User: A lone tyrosine, the target's only aromatic residue, sits in a helical site among lysines and glutamates. How does an antibody make use of such a surface? The target is large ribosomal subunit protein uL29 from a Candidatus Levybacteria bacterium, possibly just one domain of it.

Target: MKLNDKKELRGKTSEELAKLLKESYNTLAQLTLDNVQNKLKNTRSMTNTRKEIAVMKTLLNEKAKTEEGEKSV

Starting Fv: VH: EVKLEESGGGLVQPGGSMKLSCVASGFSGGFVWINWVRQSPEKGLEWVAEIAGLGPSAVTYYAESVKGRFTISSDKSKRSVYLQMNNLRAEDTGIYFCSLNRAFRDYWGQGTLVTVSS VL: QAVVTQESALTTSPGETVTLTCRSSTGAIAGVSEANWVQEKPDHLFTGLIGGTSNRNPGVPARFSGSLIGDKAALTITGAQTDDEAIYFCALLLGAVWVFGGGTKLTVL

Predicted complex (target, then binder):
């Protein structure tokens, strides 16, 4: 994912990111089923969705730590 | 350390209602996911509901088996999550656990027993 | 309607490496989005071990590790100990819903 795309996601609240993450998981599951059934025309959409999920997970982790400070490990 | 305590379980007749509570401590109130999971001898562990966040913008999700009957909610000031269970059925019997996910680490409570029987 | 399958039982010895696996038919084709691992000891004492596929909870010994390759999540115990005898459940995130496996009873002799 490009730096500008990550910056745009970083501006979202944790709740917005959590909702988008859930939506992206659903999208990936549907793309996956379409691929198995040979209905998927653009298999790069699965890779792009996985990359977006990874970024959102990273941002949610950072926001959890930044918002309250990190509790002792 | 993160600690979770469930309460509110007990005996209820089919068609009845019950509200479970989960109180969380040991973190300073940042973003978390909280889930209800139930355990029964017949079905093992079964995910029930999720709330993403504790504030008014929190987003909720439900297992199909409970949709329309159960409502998950939160109170950020009390660090609490609730499960309102309506129109209870025998198959809802089980030990109900809350779990909390913070930074993708998963913490579990001790559970509260719900028995739906006439 | 997805079913998550785990080994029903495994036996190992102290000091050995053991791997518990977790998969579903839906995940066999497209992979699994996330996996969590939780340990159950008597009486219904659940301890979260691994969240987000590979993240150990604070206080969980480093001998526990999680991984995910394609359709299969794995919990590896490197150097098993007698107090690791327990039932281990996985939960797989399949789309937007969590589905638990039936659990693996690990015996450490």

Reply: All structures and outcomes here are computed, with no affinity measurement behind them. HC and LC mark the binder's heavy and light chains, each numbered sequentially rather than by an antibody scheme.

At the start, LC Ser33, Glu34 and Leu93 meet that tyrosine, target Tyr25. HC Glu50 pairs with target Lys22, LC Glu34 with target Lys57, and HC Arg102 with target Glu68. HC Phe31, Trp33 and Phe104 gather around target Leu60. Each variant is built on and compared with the incumbent, the best design so far.

User: Is HC p.Ser28Glu bad news for binding?

Reply: No, the predicted effect is neutral. In CDR-H1, Ser28 rests against target Glu68 and hydrogen-bonds to its backbone, whereas glutamate only grazes target Glu68 and Ser72. That bond appears dispensable. The starting design stays the incumbent.

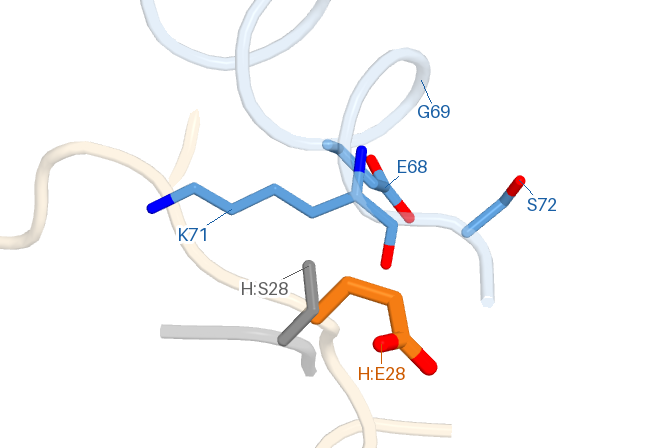
HC p.Ser28Glu near target Glu68 and Ser72, with the old side chain gray, the new one orange and target residues blue. Each close-up shows one of several predicted models, with close polar atoms joined by dashes; the text counts only contacts that most of the models share.

User: Is LC p.Ala30Lys an improvement or a regression?

Reply: Neither; it is predicted to perform on par. This CDR-L1 alanine only brushes target Thr32 and Arg50, and lysine finds no lasting partner. The pose differs, but with no advantage, so the mutation is dropped.

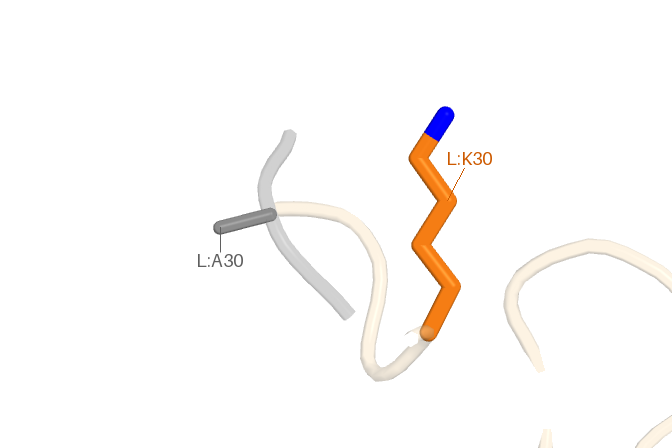
LC p.Ala30Lys, with the old binder laid onto the new pose and no target residue near enough to draw.

User: Rate LC p.Leu93Phe as positive, negative or null for affinity.

Reply: Negative, by the prediction. Leu93 in CDR-L3 lies against target Tyr25. Phenylalanine keeps that contact and reaches target Lys22, while HC Ser28 loses its hydrogen bond. The larger, stiffer ring may fit less comfortably, though the contacts do not show why. Leucine stays.

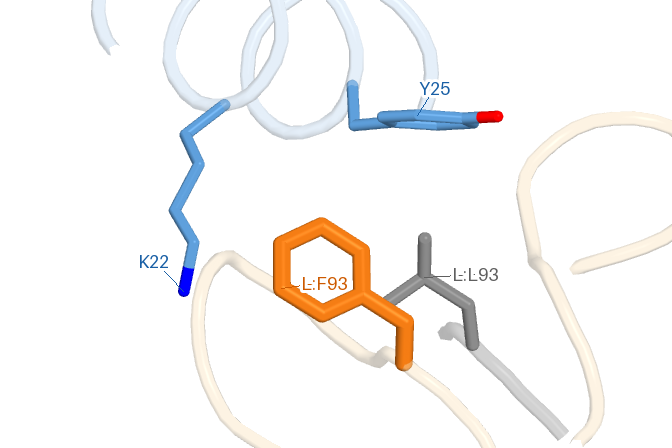
LC p.Leu93Phe beside target Lys22 and Tyr25.

User: True or false: HC p.Arg102Glu binds less tightly than the incumbent.

Reply: False; predicted binding is roughly equal. Reversing this CDR-H3 charge removes the salt bridge to target Glu68 and leaves no stable contact, and the HC Ser28 bond goes too. The hold on Glu68 seems to contribute little. The incumbent stands.

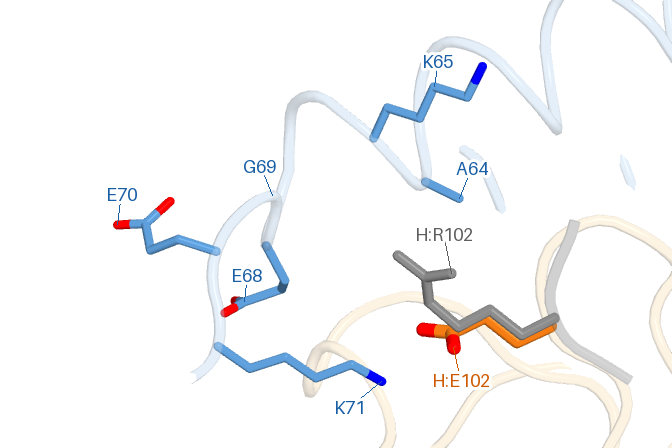
HC p.Arg102Glu near target Ala64, Lys65 and Glu68.

User: Does HC p.Arg102Lys with LC p.Glu34Arg spell trouble?

Reply: Yes, predicted binding suffers badly, and the pair is discarded. No reliable pose emerges, so the new contacts are unknown. LC Glu34, in CDR-L1, normally hydrogen-bonds to target Tyr25 and pairs with target Lys57, where arginine would face a like charge. Since HC position 102 tolerates even charge reversal, the LC mutation is the likelier cause, though it is not tested alone.

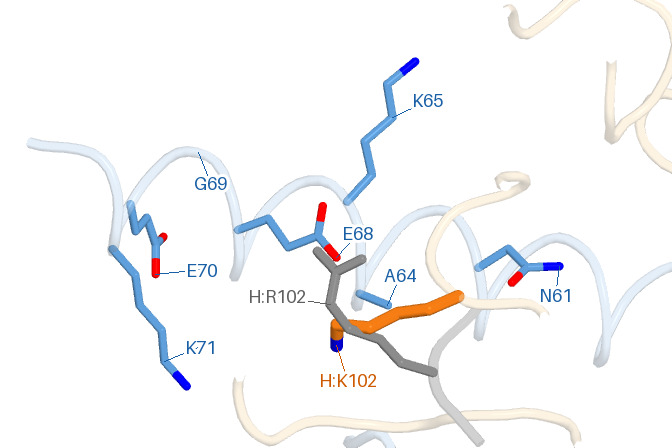
HC p.Arg102Lys near target Ala64, Lys65 and Glu68.

User: Is HC p.Gly30Ile with HC p.Arg102Trp a step forward or back?

Reply: A step back in the prediction. Isoleucine in CDR-H1 skims target Glu67 just as glycine does. Tryptophan lies against target Glu68 without the salt bridge, a loss that costs little with glutamate here. Added bulk or lost glycine flexibility could be responsible, and neither mutation is kept.

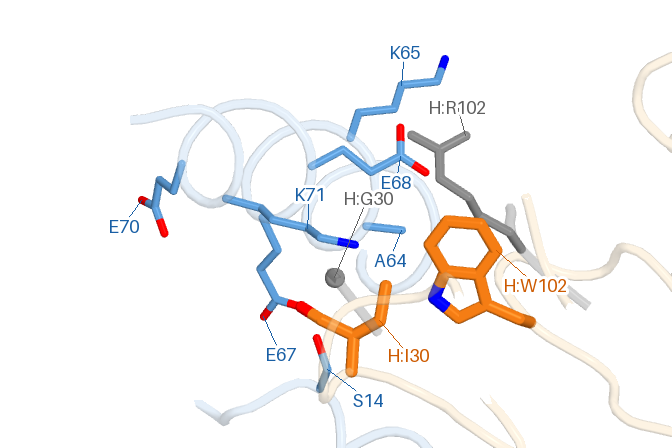
HC p.Gly30Ile and HC p.Arg102Trp near target Ala64, Glu67 and Glu68.

User: How does HC p.Arg102His rate: positive, negative or null?

Reply: Null, most likely, going by the prediction. The shorter histidine leaves target Glu68 to touch target Ala64 and hydrogen-bond to its backbone, and the HC Ser28 bond disappears. This position seems able to trade partners at little cost. The incumbent is unchanged.

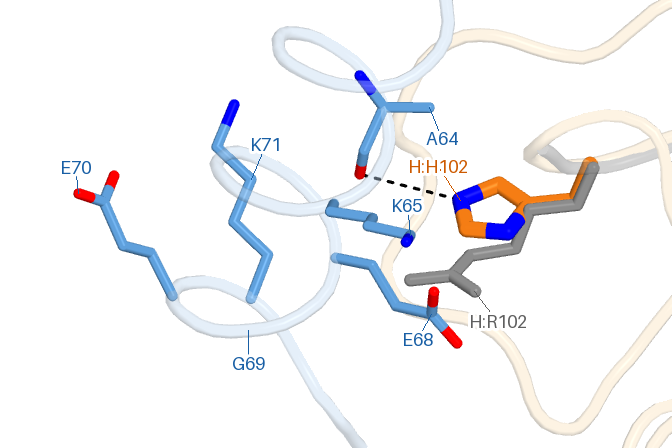
HC p.Arg102His near target Ala64 and Glu68.

User: True or false: HC p.Phe31Arg with HC p.Phe104Tyr weakens binding.

Reply: True, predicted binding is far weaker, with no trustworthy pose. Phe31 in CDR-H1 covers target Ser14, Glu15, Ala18 and Leu60, while Phe104 in CDR-H3 meets target Lys57, Leu60 and Asn61. A charge may suit the largely nonpolar patch under Phe31 poorly, and tyrosine's hydroxyl needs room. The blame cannot be divided, and both are dropped.

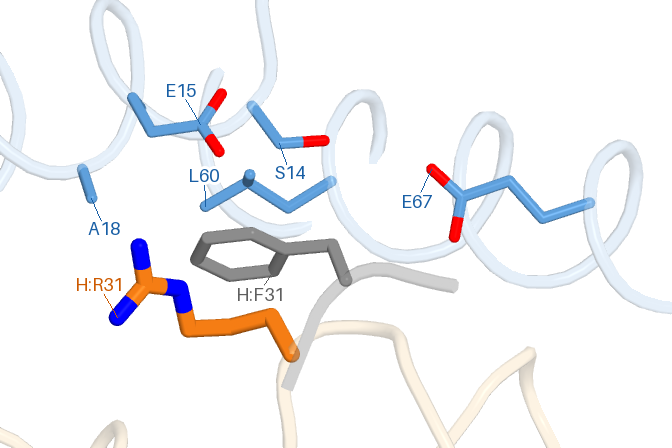
HC p.Phe31Arg near target Ser14, Glu15, Ala18 and Leu60.

User: Is HC p.Gly55Lys bad news?

Reply: No, good news: predicted binding rises. Glycine here in CDR-H2 has no lasting contact, but lysine reaches target Glu15, lying along it and forming a salt bridge. HC Phe104 also picks up target Leu21, while the HC Ser28 bond is lost. The new charge pair probably explains the gain, and this variant becomes the incumbent.

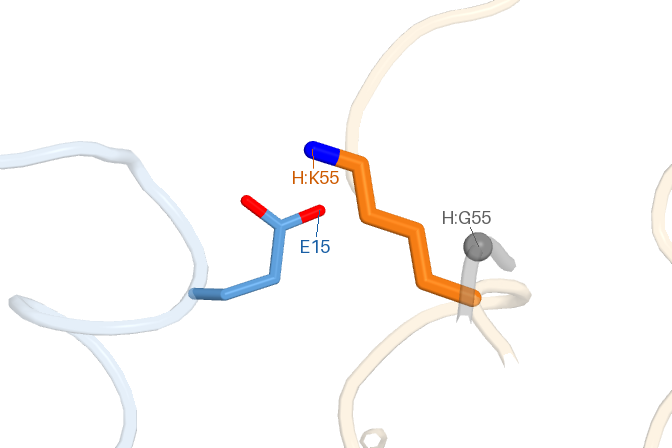
HC p.Gly55Lys beside target Glu15.

User: Is LC p.Ala96Arg an improvement or a regression on that incumbent?

Reply: Neither; the two are predicted to be level. Arginine in CDR-L3 keeps alanine's backbone hydrogen bond to target Lys22, exchanges the one to target Asn26 for packing, and adds a salt bridge to target Glu23. Gains and losses may cancel, and exposed salt bridges are often worth little. Alanine stays.

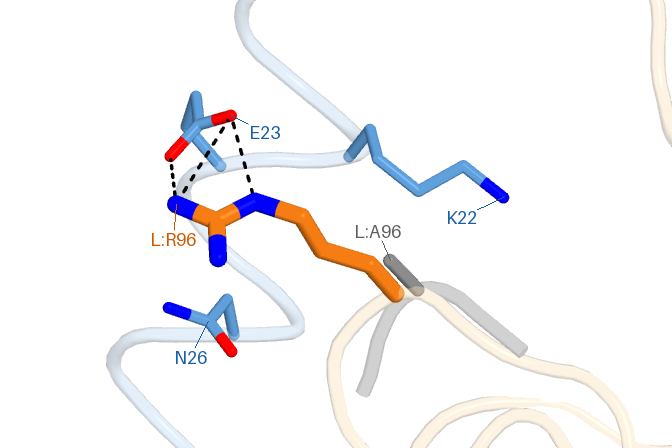
LC p.Ala96Arg beside target Lys22, Glu23 and Asn26.

User: Rate HC p.Ser28Ile with HC p.Arg102Asn for affinity.

Reply: Negative in the prediction, so neither is kept. In this incumbent Ser28 touches target Lys71, a contact isoleucine loses. Asparagine, like the arginine, only grazes target Ala64 and Glu68. The pose shifts: HC Phe27 gains target Glu67, Glu68 and Lys71, but HC Phe31 loses a backbone hydrogen bond to target Glu67 and HC Phe104 leaves target Leu21. The cost may lie in that rearrangement.

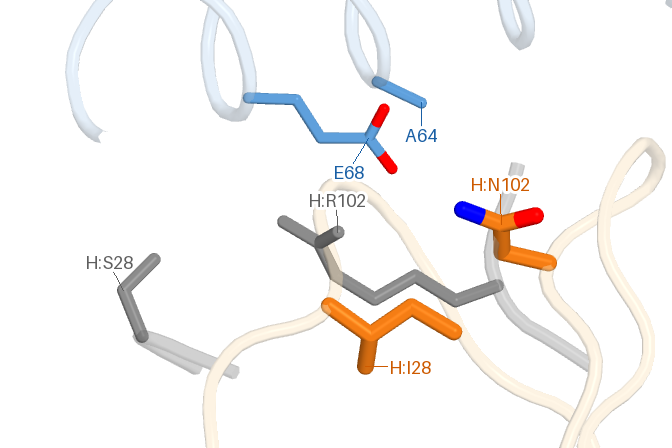
HC p.Ser28Ile and HC p.Arg102Asn with target Ala64 and Glu68, the old binder laid onto the new pose.

User: True or false: HC p.Phe31Arg with LC p.Gly31Val binds less tightly.

Reply: True, much less tightly by the prediction, and no pose is dependable. HC Phe31 in the incumbent covers target Ser14, Glu15 and Ala18, while LC Gly31 in CDR-L1 just brushes target Thr32. A second setback involving p.Phe31Arg suggests the ring matters, although valine could also strain the LC loop. Both are rejected.

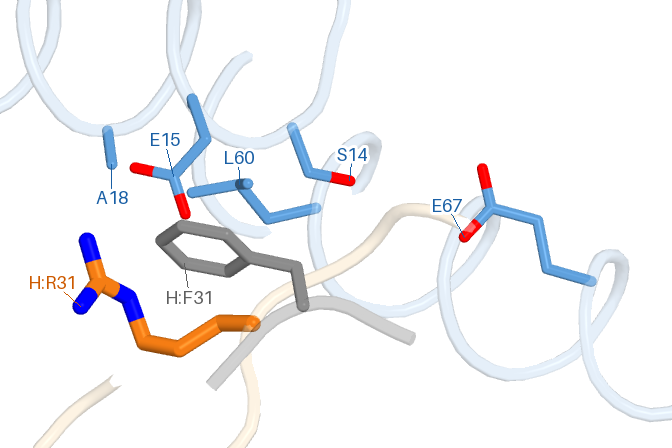
HC p.Phe31Arg near target Ser14, Glu15, Ala18 and Glu67.

User: Does binding suffer with HC p.Phe104Asp and LC p.Gly95Asn?

Reply: No, it is predicted to strengthen, and this is the new incumbent. Aspartate gives up the ring's packing against target Leu21, Lys57 and Leu60 for a salt bridge to Lys57 and a hydrogen bond to target Asn61. Asn95 in CDR-L3, like the glycine, makes only glancing contact, near target Asn26 and Ala29. Elsewhere, HC Trp33 gains target Lys22, HC Ala103 gains target Asn61, and HC Phe31 trades target Glu15 and Glu67 for Lys63, while LC Glu34 loses packing against target Tyr25. Aspartate's polar fit is the plausible source of the gain, but it is not isolated.

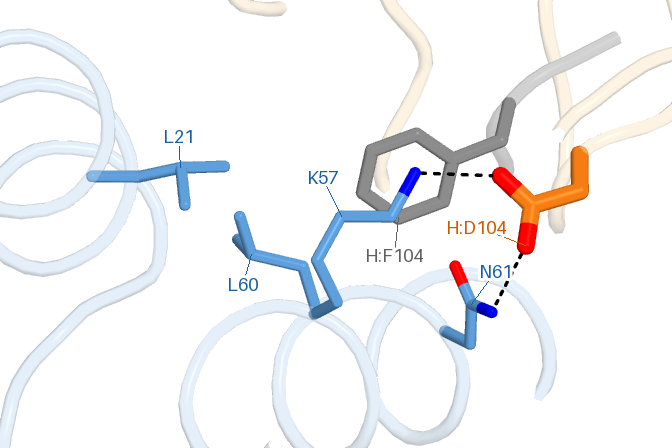
HC p.Phe104Asp among target Leu21, Lys57, Leu60 and Asn61.

User: Is HC p.Ala103Gly with HC p.Asp104Tyr an improvement or a regression?

Reply: A large predicted regression. Glycine loses alanine's contact with target Asn61 and may loosen CDR-H3. Tyrosine leans on target Lys57 without the salt bridge or the hydrogen bond to Asn61, and HC Phe31 slips off target Lys63. This fits a preference for aspartate, though either mutation could contribute. The incumbent holds.

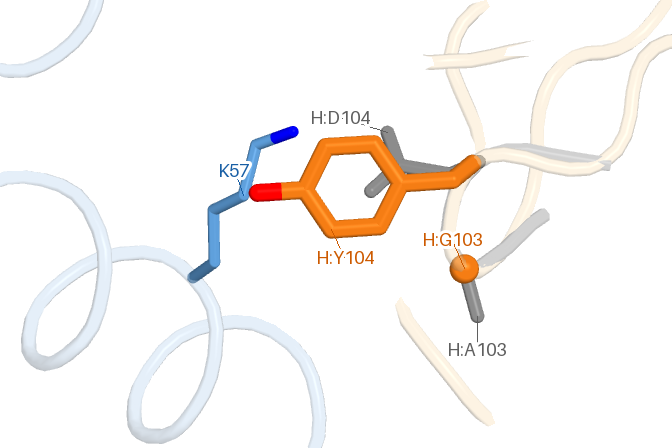
HC p.Ala103Gly and HC p.Asp104Tyr with target Lys57, the old binder laid onto the new pose.

User: Positive, negative or null for HC p.Phe31Val with HC p.Lys55Arg?

Reply: Strongly negative in the prediction, with no credible pose. Valine is probably too short to span target Ser14, Ala18, Leu60 and Lys63 as Phe31 does. Arginine preserves the charge that pairs with target Glu15, so it is the milder suspect, though its shape differs. Neither is adopted.

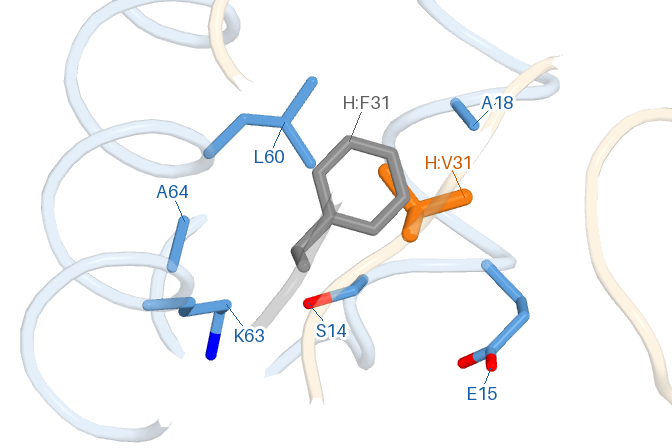
HC p.Phe31Val near target Ser14, Ala18, Leu60 and Lys63.

User: True or false: HC p.Arg102Val with LC p.Ala96Arg binds less tightly than the incumbent.

Reply: False; it is predicted to bind more tightly and takes over as incumbent. Valine gives up the salt bridge to target Glu68 and has no steady contact. Arg96 keeps the backbone bond to target Lys22, packs against target Glu23 and Asn26, and forms a salt bridge with Glu23. The pose shifts, bringing HC Ser57 onto target Glu15 and moving HC Phe31 from target Ser14, Ala18 and Lys63 toward Asn61 and Ala64. Because p.Ala96Arg alone is neutral in an earlier design, the gain may depend on valine, the intervening mutations or the combination.

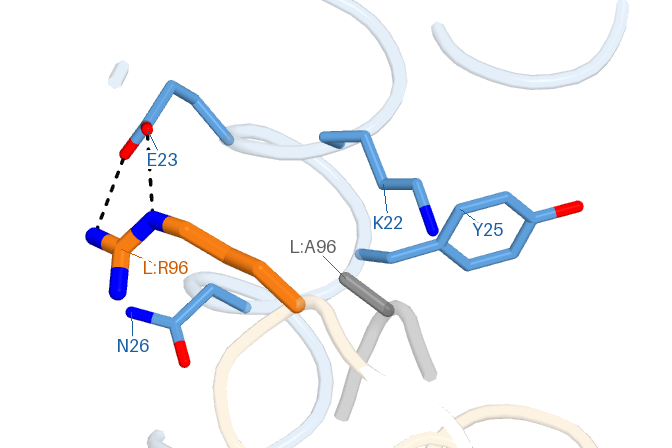
LC p.Ala96Arg beside target Lys22, Glu23, Tyr25 and Asn26.

User: Is HC p.Phe31Val with LC p.Gly31Leu bad news?

Reply: Yes, predicted binding falls sharply and no convincing pose remains. HC Phe31 in the incumbent rests on target Leu60 and Ala64, with a backbone hydrogen bond to target Asn61, and valine would offer less surface. LC Gly31 only skims target Ala29 and Leu33, but leucine might crowd that loop. The causes cannot be separated, and both are dropped.

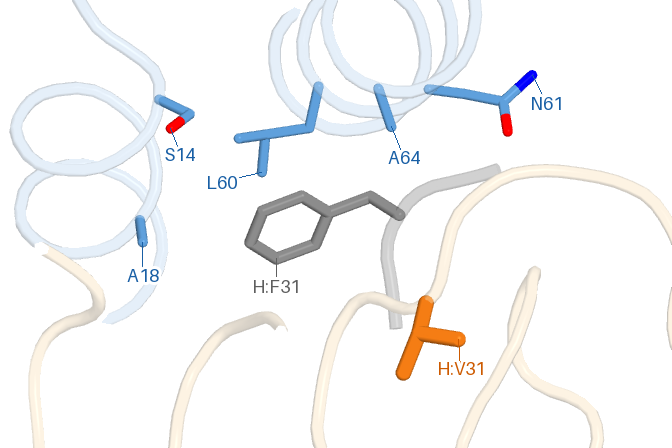
HC p.Phe31Val near target Leu60, Asn61 and Ala64, the variant laid onto the earlier design's pose.

User: Which design comes out best overall?

Reply: The one carrying HC p.Gly55Lys, p.Arg102Val and p.Phe104Asp with LC p.Gly95Asn and p.Ala96Arg. It is predicted to bind far better than the start, with a confidently modelled interface.

Final Fv: VH: EVKLEESGGGLVQPGGSMKLSCVASGFSGGFVWINWVRQSPEKGLEWVAEIAGLKPSAVTYYAESVKGRFTISSDKSKRSVYLQMNNLRAEDTGIYFCSLNVADRDYWGQGTLVTVSS VL: QAVVTQESALTTSPGETVTLTCRSSTGAIAGVSEANWVQEKPDHLFTGLIGGTSNRNPGVPARFSGSLIGDKAALTITGAQTDDEAIYFCALLLNRVWVFGGGTKLTVL

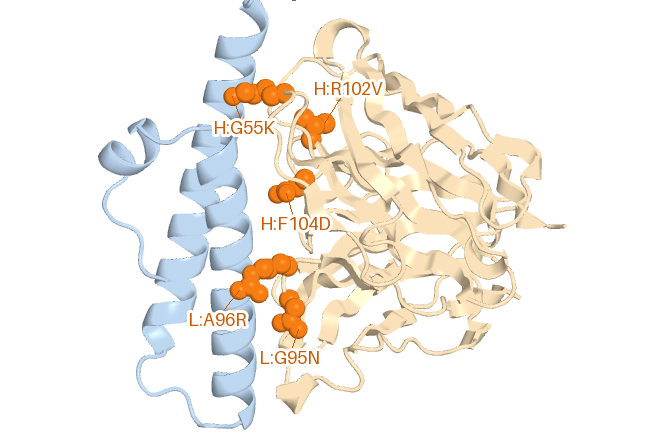
The whole final complex, with the target pale blue, the binder pale orange and side chains that differ from the start as orange spheres.

User: What does this target want from a binder?

Reply: The predictions favor a nonpolar center surrounded by matched charges. HC Phe31 covers target Leu60 and Ala64, and HC Trp33 covers target Ala18, Leu21 and Lys22. Target Tyr25 sits against LC Ser33, Glu34 and Leu93, with leucine preferred to phenylalanine.

They favor acids facing the target's lysines: HC Glu50 at Lys22, and LC Glu34 and HC Asp104 at Lys57. Bases suit its glutamates. HC Lys55, the only mutation to help on its own, ends up pairing with target Glu15 and Glu67, and LC Arg96 reaches target Glu23. Holding target Glu68 through HC position 28 or 102 appears optional.

The predictions argue against replacing HC Phe31 with arginine or valine, reversing the charge of LC Glu34, putting tyrosine at HC position 104, or enlarging LC Gly31. Each of those warnings comes from paired mutations, so none is certain for the single change.